# Designing a nanobody against a DUF4286 family protein

The target is a DUF4286 family protein, or possibly one domain of it. The binding site spans a helix, a neighboring run of strands and nearby loops.

Target sequence: MPYIIVYITYPTDLAPEVTEKFFEVVKELPFEKELGKETIPVASNANTHGIEVISIMEVKKGKLEEAWAWGRKRMGMFQSIKGLEYEMRLWSTLAEALEGTDYSHPE

Starting nanobody: EVQLVESGGGQVETGGSLRLSCQASGSTDDIYMYAWFRQRPGKEREFVATIDVGNGLTTYGSSVKGRFTISRDNAKSTVYLQMNSLKPEDTAVYYCYALLTEGESWGQGTQVTVSS

This is the structural model for those sequences.
């Protein structure tokens, strides 16, 4: 079961606009438990380049295409905000990374 | 399960101050962000302020920036909204909000009334 990790960055002065959009997105496209777990629904950081946001979901077996499509729809709602950038990445679990090796998962 | 209970609402004159409190209980380790929302008469519910649980990063709605301050006390699982320089247009029901690992939780709301 992989992770979908979304990375979002935007200038600090856009924070009110992005925050309003985020709540609109949560309302219109709420997380569906059949897709997996929203392990970290939001984590943010402020630095000299702006605001960085990470969200992490763990995808349920057989749901990757559907979860990816859901994530794309959510990020599509943010595309109207000039100066906001995002990336969606698929990440393996430790167990998935160890498949096909001679090592077993430590837990 | 997270329960949120607001307190501190009431009536105040224009230019006055109020401090709202929100006590969180239950699975509070699942909370990633707290927020205050408000619903003004005849309007849709709107965000007022947010605070990230991890690093304390805050965001404010443009109509309250500079006048309102969100804060939290980790030891007490309590979130505050300090409201200064209150205006009649700040009259609303104020809601505490928590974003969880899976879902969200809302308080029942507390009335704030700012008289002219």
């Amino acid at each position: 079961m992989p992770y979908i990790i979304v990375y979002i960055t935007y200038p600090t002065d856009l924070a009110p606009e992005v925050t309003e959009k985020f709540f609109e997105v949560v309302k219109e496209l709420p997380f569906e438990k059949e897709l997996g777990k929203e392990t970290i629904p939001v984590a943010s950081n402020a630095n000299t380049h702006g605001i960085e946001v990470i969200s992490i979901m763990e995808v349920k077996k057989g749901k990757l295409e559907e979860a990816w499509a859901w994530g794309r729809k959510r990020m599509g709602m943010f595309q109207s905000i000039k100066g906001l950038e995002y990336e969606m990445r698929l990440w393996s679990t430790l167990a998935e990374a160890l498949e096909g090796t001679d090592y077993s998962h430590p837990e | 399960e997270v329960q949120l209970v607001e307190s501190g609402g009431g009536q105040v004159e224009t230019g006055g101050s109020l401090r709202l409190s929100c006590q969180a209980s239950g699975s509070t380790d699942d909370i990633y962000m707290y927020a205050w929302f408000r619903q003004r008469p005849g309007k849709e519910r709107e965000f007022v302020a947010t605070i990230d649980v991890g690093n304390g990063l805050t965001t404010y709605g443009s109509s309250v920036k500079g006048r309102f301050t969100i804060s939290r006390d980790n030891a007490k699982s309590t979130v505050y909204l300090q409201m200064n320089s209150l205006k009649p247009e700040d009259t609303a029901v104020y809601y505490c909000y928590a974003l969880l690992t899976e879902g969200e939780s809302w308080g029942q709301g507390t009335q704030v009334t700012v008289s002219s």

All structures and binding changes here are computed predictions, and none has been checked by measurement. Numbering is sequential along each chain, without an antibody scheme.

On the helix, target F23 meets the nanobody's M33, F37, F47, T50 and Y97. Along the strands, the nanobody's CDR1 and CDR3 loops cover target T39 to V42, while CDR2 reaches target S44 and A46. Each mutant is built on the running best, initially this starting design, and every mutation is in the binder.

## CDR1 and its neighbors around target P41

Changing Y to N at position 32 in CDR1 and T to L at position 101 in CDR3 likely disfavors complex formation. Binder Y32 lies against target I40 and P41 and hydrogen-bonds to the T39 backbone. Asparagine trades all that for a bond to the target's V42 backbone, while leucine only grazes target T39, where threonine was seated. Lost packing at either position could be responsible.

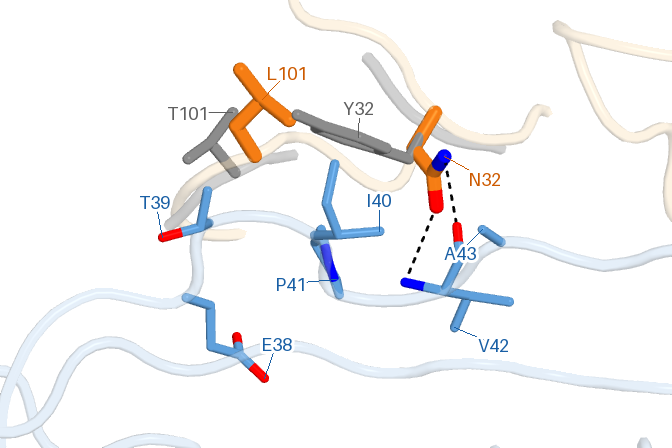
Y to N at position 32 and T to L at 101, with old side chains gray, new ones orange and target E38 to A43 blue. Each close-up shows one of several predicted models, with close polar atoms joined by dashes; the text follows the consensus of the predictions, so the two can differ.

With Y to N at position 32, D to N at 52, L to N at 57 and L to I at 100, the running best is expected to remain by far the better binder. The mutant cannot be placed reliably, so its contacts are unknown. It does remove side chains that cover greasy target residues: Y32 over I40 and P41, and CDR2's L57 over A46 and I51.

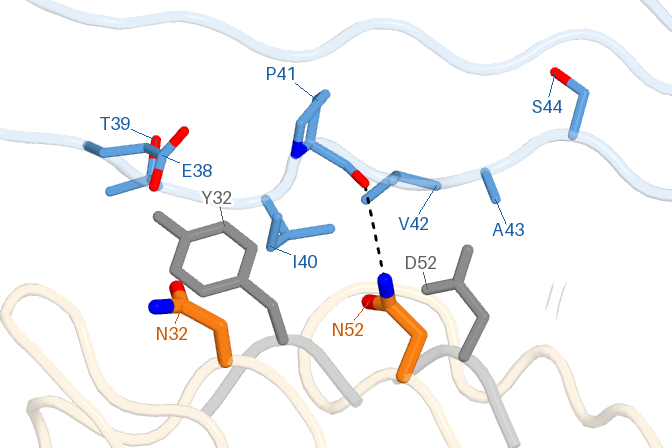
Y to N at position 32 and D to N at 52, beside target E38 to S44.

When Y to K at position 32 and T to R at position 59 are modeled, the complex is greatly destabilized. No dependable binding mode emerges. Long, charged side chains may suit neither the target's I40 and P41 nor its small A15, where CDR2's T59 rests.

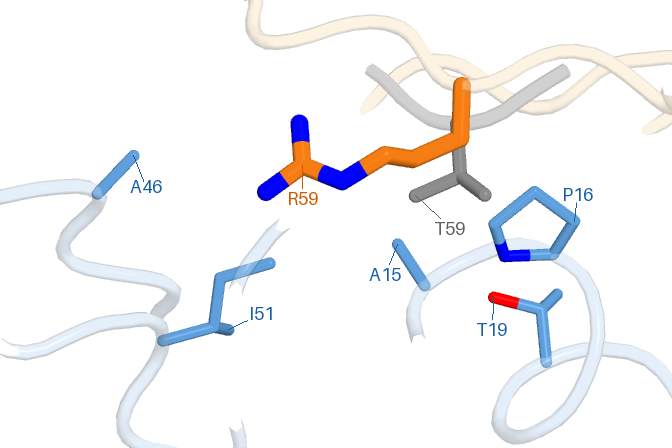
T to R at position 59, near target A15, P16 and T19.

## Around target V42 and F23

Versus the running best, D to M at position 52 with T to S at position 101 is predicted to bind better. In CDR2, D52 hydrogen-bonds to target S44, whereas methionine settles against target V42. Covering that hydrophobic side chain may be worth more than polar bonds that compete with water. The gain comes despite binder S101 only brushing target T39 and binder L57 leaving target A46. Both mutations carry forward.

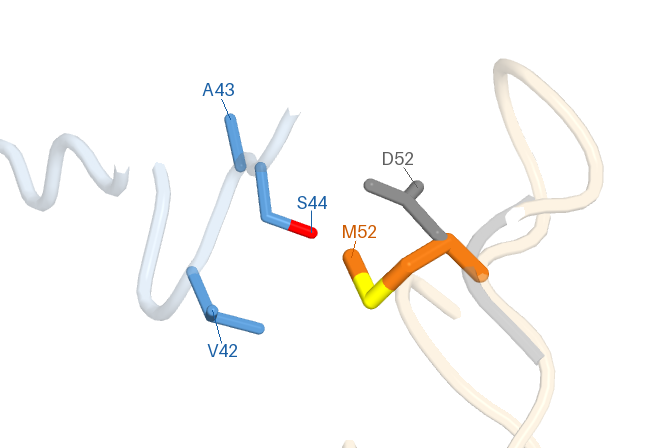
D to M at position 52, beside target V42, A43 and S44.

For M to L at position 33, A to V at 35 and L to E at 99, predicted binding heads sharply downward. The model finds no convincing placement. CDR3's L99 normally nestles among target F22, P41 and V42, where burying a charge should be costly, though the two CDR1 mutations beside target F23 may contribute.

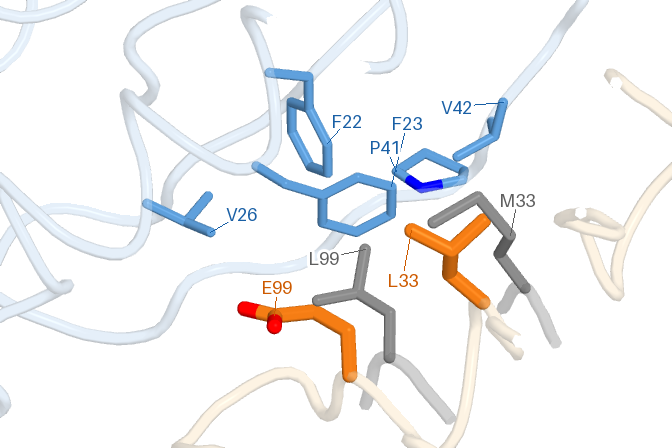
L to E at position 99 and M to L at 33, near target F22, F23, P41 and V42.

Combining D to S at position 29, Y to F at 32, M to L at 33 and V to S at 53 likely favors complex formation. Binder F32 loses tyrosine's hydrogen bond but keeps a ring on target I40 and P41, and L33 touches target V42 as well as F23. Positions 29 and 53 make no lasting contact before or after. Elsewhere, binder S101 gains hydrogen bonds to the backbone of target E38 and T39, and binder E104 meets target V26. No single mutation can take the credit, and all four are kept.

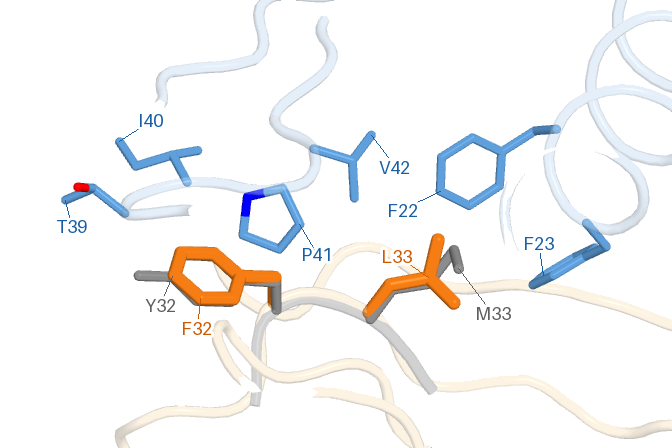
Y to F at position 32 and M to L at 33, near target F23, I40, P41 and V42.

If F to S at position 32, M to N at 52 and E to Y at 102 go ahead, the running best is predicted to stay well in front. Small S32 retains target P41 but loses I40, and N52 swaps packing against target V42 and A43 for a hydrogen bond to S44. Binder Y102 finds no steady partner where glutamate skimmed target K33, and CDR3's recent contacts with target T39 and V26 vanish. Reduced hydrophobic coverage is a plausible cause.

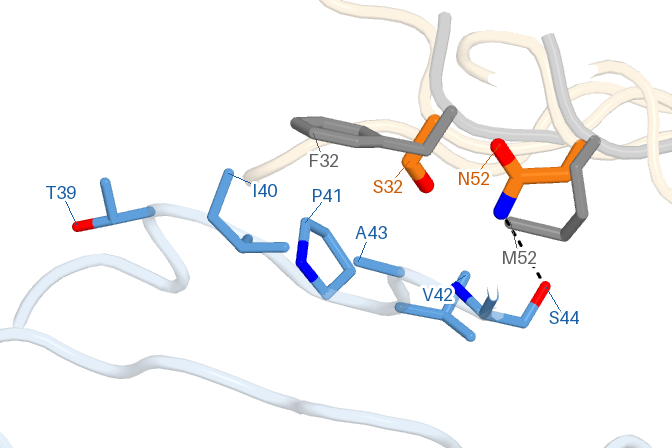
M to N at position 52 and F to S at 32, along target T39 to S44.

## CDR3, CDR2 and the target's strands

Modeling D to R at position 30, G to T at 103 and E to D at 104 gives a more stable complex. Positions 30 and 103 have no steady target contact either way, and the shorter D104 nearly lets go of target V26. The benefit may be indirect, through the shape of CDR3: the unchanged binder E102 now leans on target F31 and forms hydrogen bonds with target E38 that involve both backbones. All three mutations join the running best.

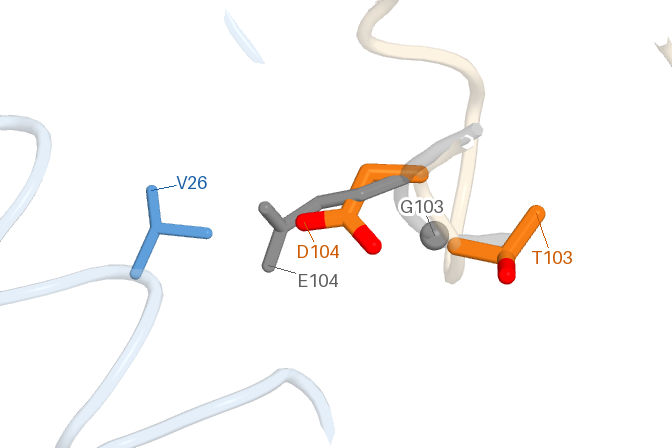
E to D at position 104 and G to T at 103, with target V26.

Against that running best, F to I at position 32, M to L at 52, L to N at 57 and L to V at 100 are together computed to bind far worse. Binder I32 misses target I40, L52 gives up target V42 and A43, and N57 leaves target S44 and N45. CDR3 loosens too, with V100 out of steady contact and L99 off target P41. Isoleucine and leucine are still hydrophobic, so shape and reach may also matter at 32 and 52.

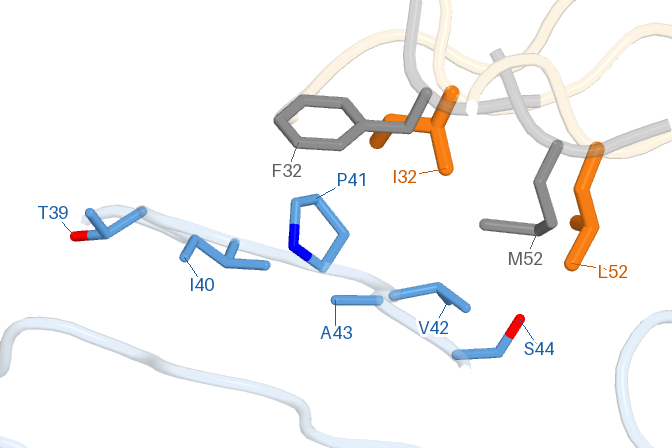
F to I at position 32 and M to L at 52, along target T39 to S44.

With F to L at position 32, M to R at 52, L to N at 57 and E to H at 102, the predicted direction of binding is steeply downward. There is no trustworthy structure to inspect. Arginine would bring charge to the target's nonpolar V42 and A43, and histidine may not reproduce glutamate's fit at target F31 and E38.

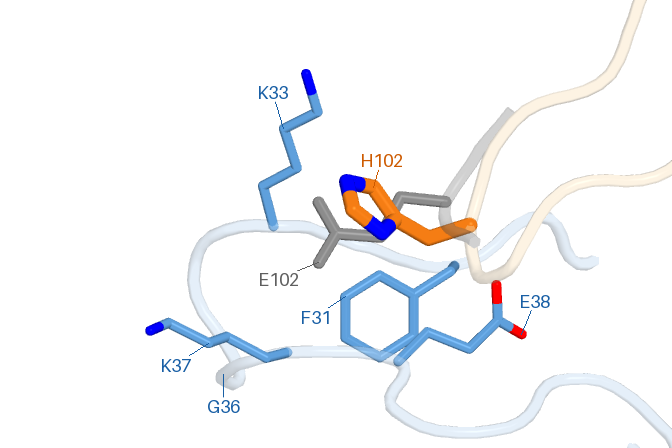
E to H at position 102, overlaid on the earlier design's pose near target F31 and E38.

Mutating L to K at position 33, M to L at 52, N to L at 55 and E to Q at 102 likely disfavors complex formation strongly. The geometry is uncertain, but lysine would place a charge beside target F23, and leucine's side chain cannot replace binder N55's hydrogen bond to the target S44 backbone.

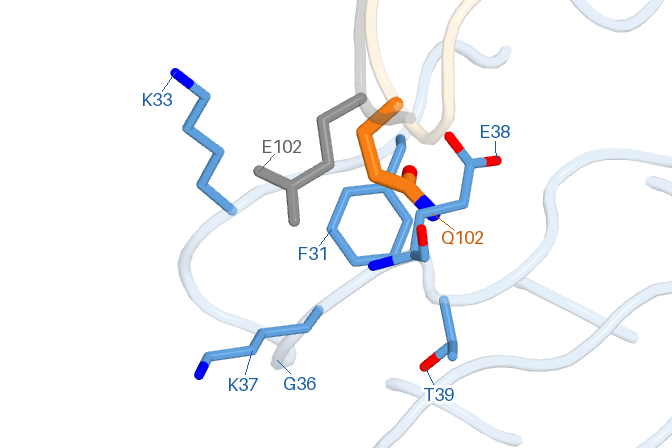
E to Q at position 102, overlaid on the earlier design's pose near target F31 and E38.

Should N to Q at position 55 and L to Y at position 57 be made, the running best is expected to be much the stronger binder. Glutamine, just one carbon longer, loses the bond to the target S44 backbone. Tyrosine contacts target A46 and I51 instead of S44 and N45, while binder M52 loses target A43 and binder T59 loses target T19. The larger pair may unseat CDR2.

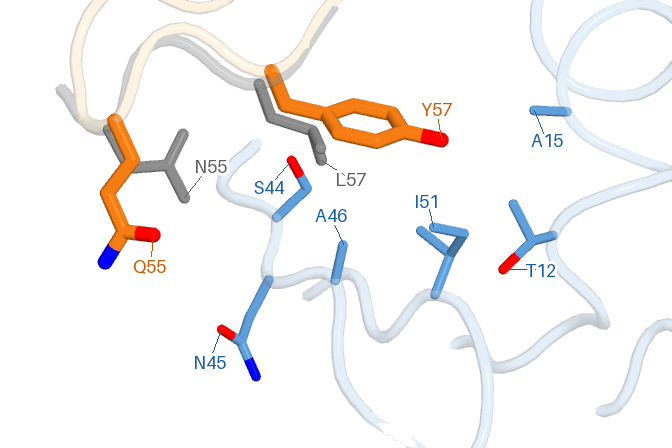
L to Y at position 57 and N to Q at 55, near target S44, N45, A46 and I51.

When L to F at position 33, N to K at 55, L to M at 100 and S to W at 101 are modeled, the complex is severely destabilized. Without a credible placement, the cause is open. Large rings could crowd target F23 and E38, and the hydrogen-bonding side chains of binder N55 and S101 are both replaced.

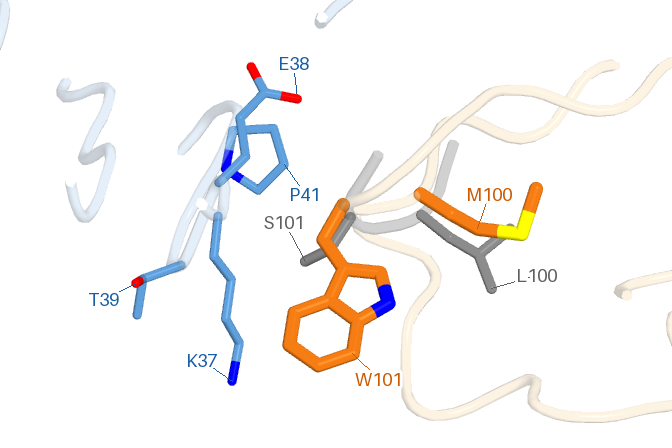
S to W at position 101 and L to M at 100, beside target E38, T39 and P41.

Compared with the running best, the mutant with Y to T at position 34, M to E at 52, L to E at 57 and E to G at 102 is predicted to bind worse. Position 34 stays off the interface. Binder E52 and E57 hydrogen-bond to target S44 and A46 respectively, and G102 keeps a backbone bond to target E38. These bonds apparently cannot repay the packing lost by 52 at target V42 and A43 and by 102 at target F31.

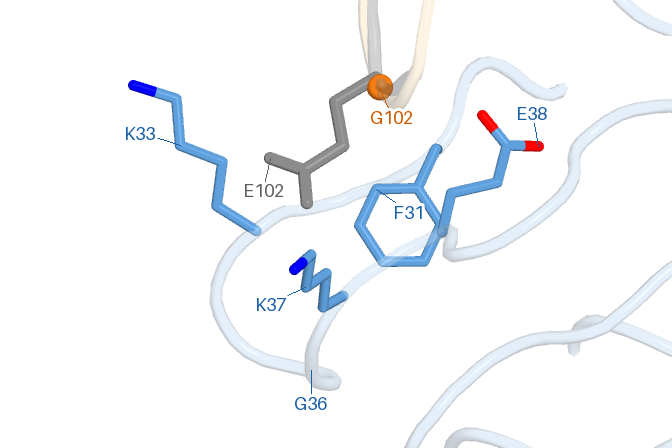
E to G at position 102, near target F31, K33 and E38.

## CDR3 from target F23 to E38

For Y to I at position 97 and S to W at position 101, computed binding falls a long way. The mutant has no well-defined position on the target. Isoleucine removes an aromatic partner of target F23, and tryptophan may be too bulky where serine bonds to the target E38 backbone. Either could be the cause.

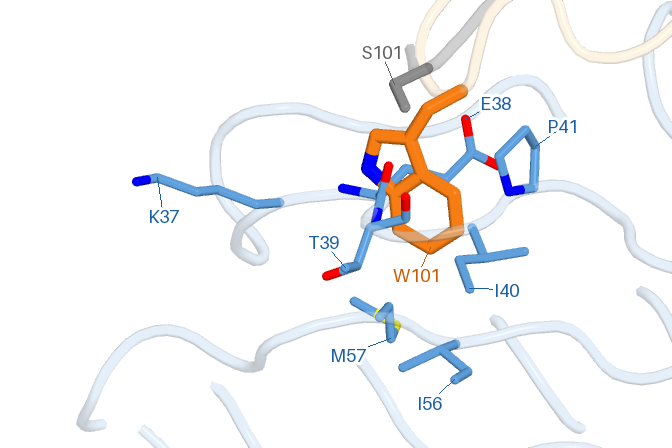
S to W at position 101, overlaid on the earlier design's pose near target K37 to P41.

Changing Y to R at position 97, L to Y at 100, S to K at 101 and E to D at 102 likely works heavily against complex formation. The binding mode is again unresolved. Arginine may be a poor substitute for the ring beside target F23, while a longer residue at 101 and a shorter one at 102 could disturb the bonds to target E38.

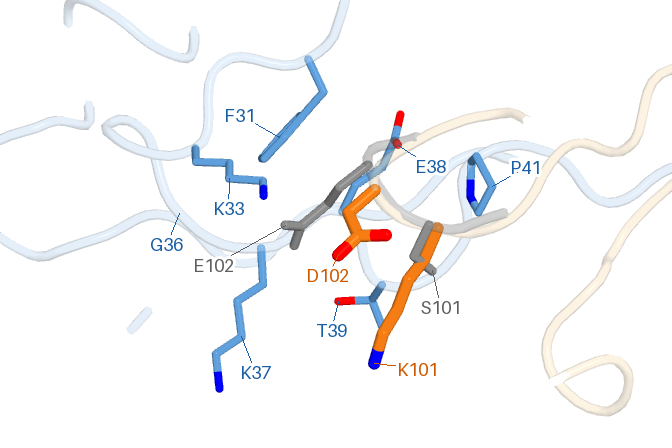
E to D at position 102 and S to K at 101, overlaid on the earlier design's pose near target F31 and E38.

## What this target wants from a binder

The overall best design carries S29, R30, F32, L33, M52, S53, S101, T103 and D104. It is predicted to bind far better than the start, with a confidently modeled interface.

Final sequence: EVQLVESGGGQVETGGSLRLSCQASGSTSRIFLYAWFRQRPGKEREFVATIMSGNGLTTYGSSVKGRFTISRDNAKSTVYLQMNSLKPEDTAVYYCYALLSETDSWGQGTQVTVSS

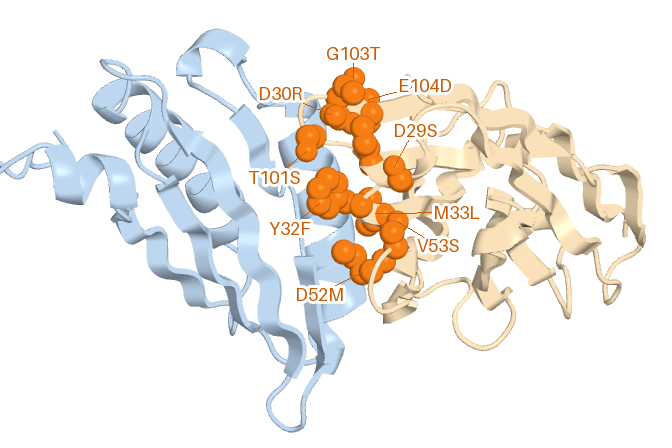
The final complex, with the target pale blue, the binder pale orange and side chains that differ from the start as orange spheres.

The predictions favor a largely hydrophobic surround for target F23, built from binder L33, F37, F47, T50 and Y97, with L99 against target F22 and P41. Nearby, they favor an aromatic ring at 32 over target I40 and P41, and a flexible methionine at 52 over target V42 and A43.

Polar side chains fit where they meet the target's backbone: binder N55 at target S44, and binder S101 and E102 at target E38. Binder L57 and T59 complete the CDR2 edge.

The models argue against charges at 33, 52, 97 or 99, polar replacements for the ring at 32, and larger side chains at 55 or 101. Because the mutations come in groups, each of these single-position preferences remains an inference.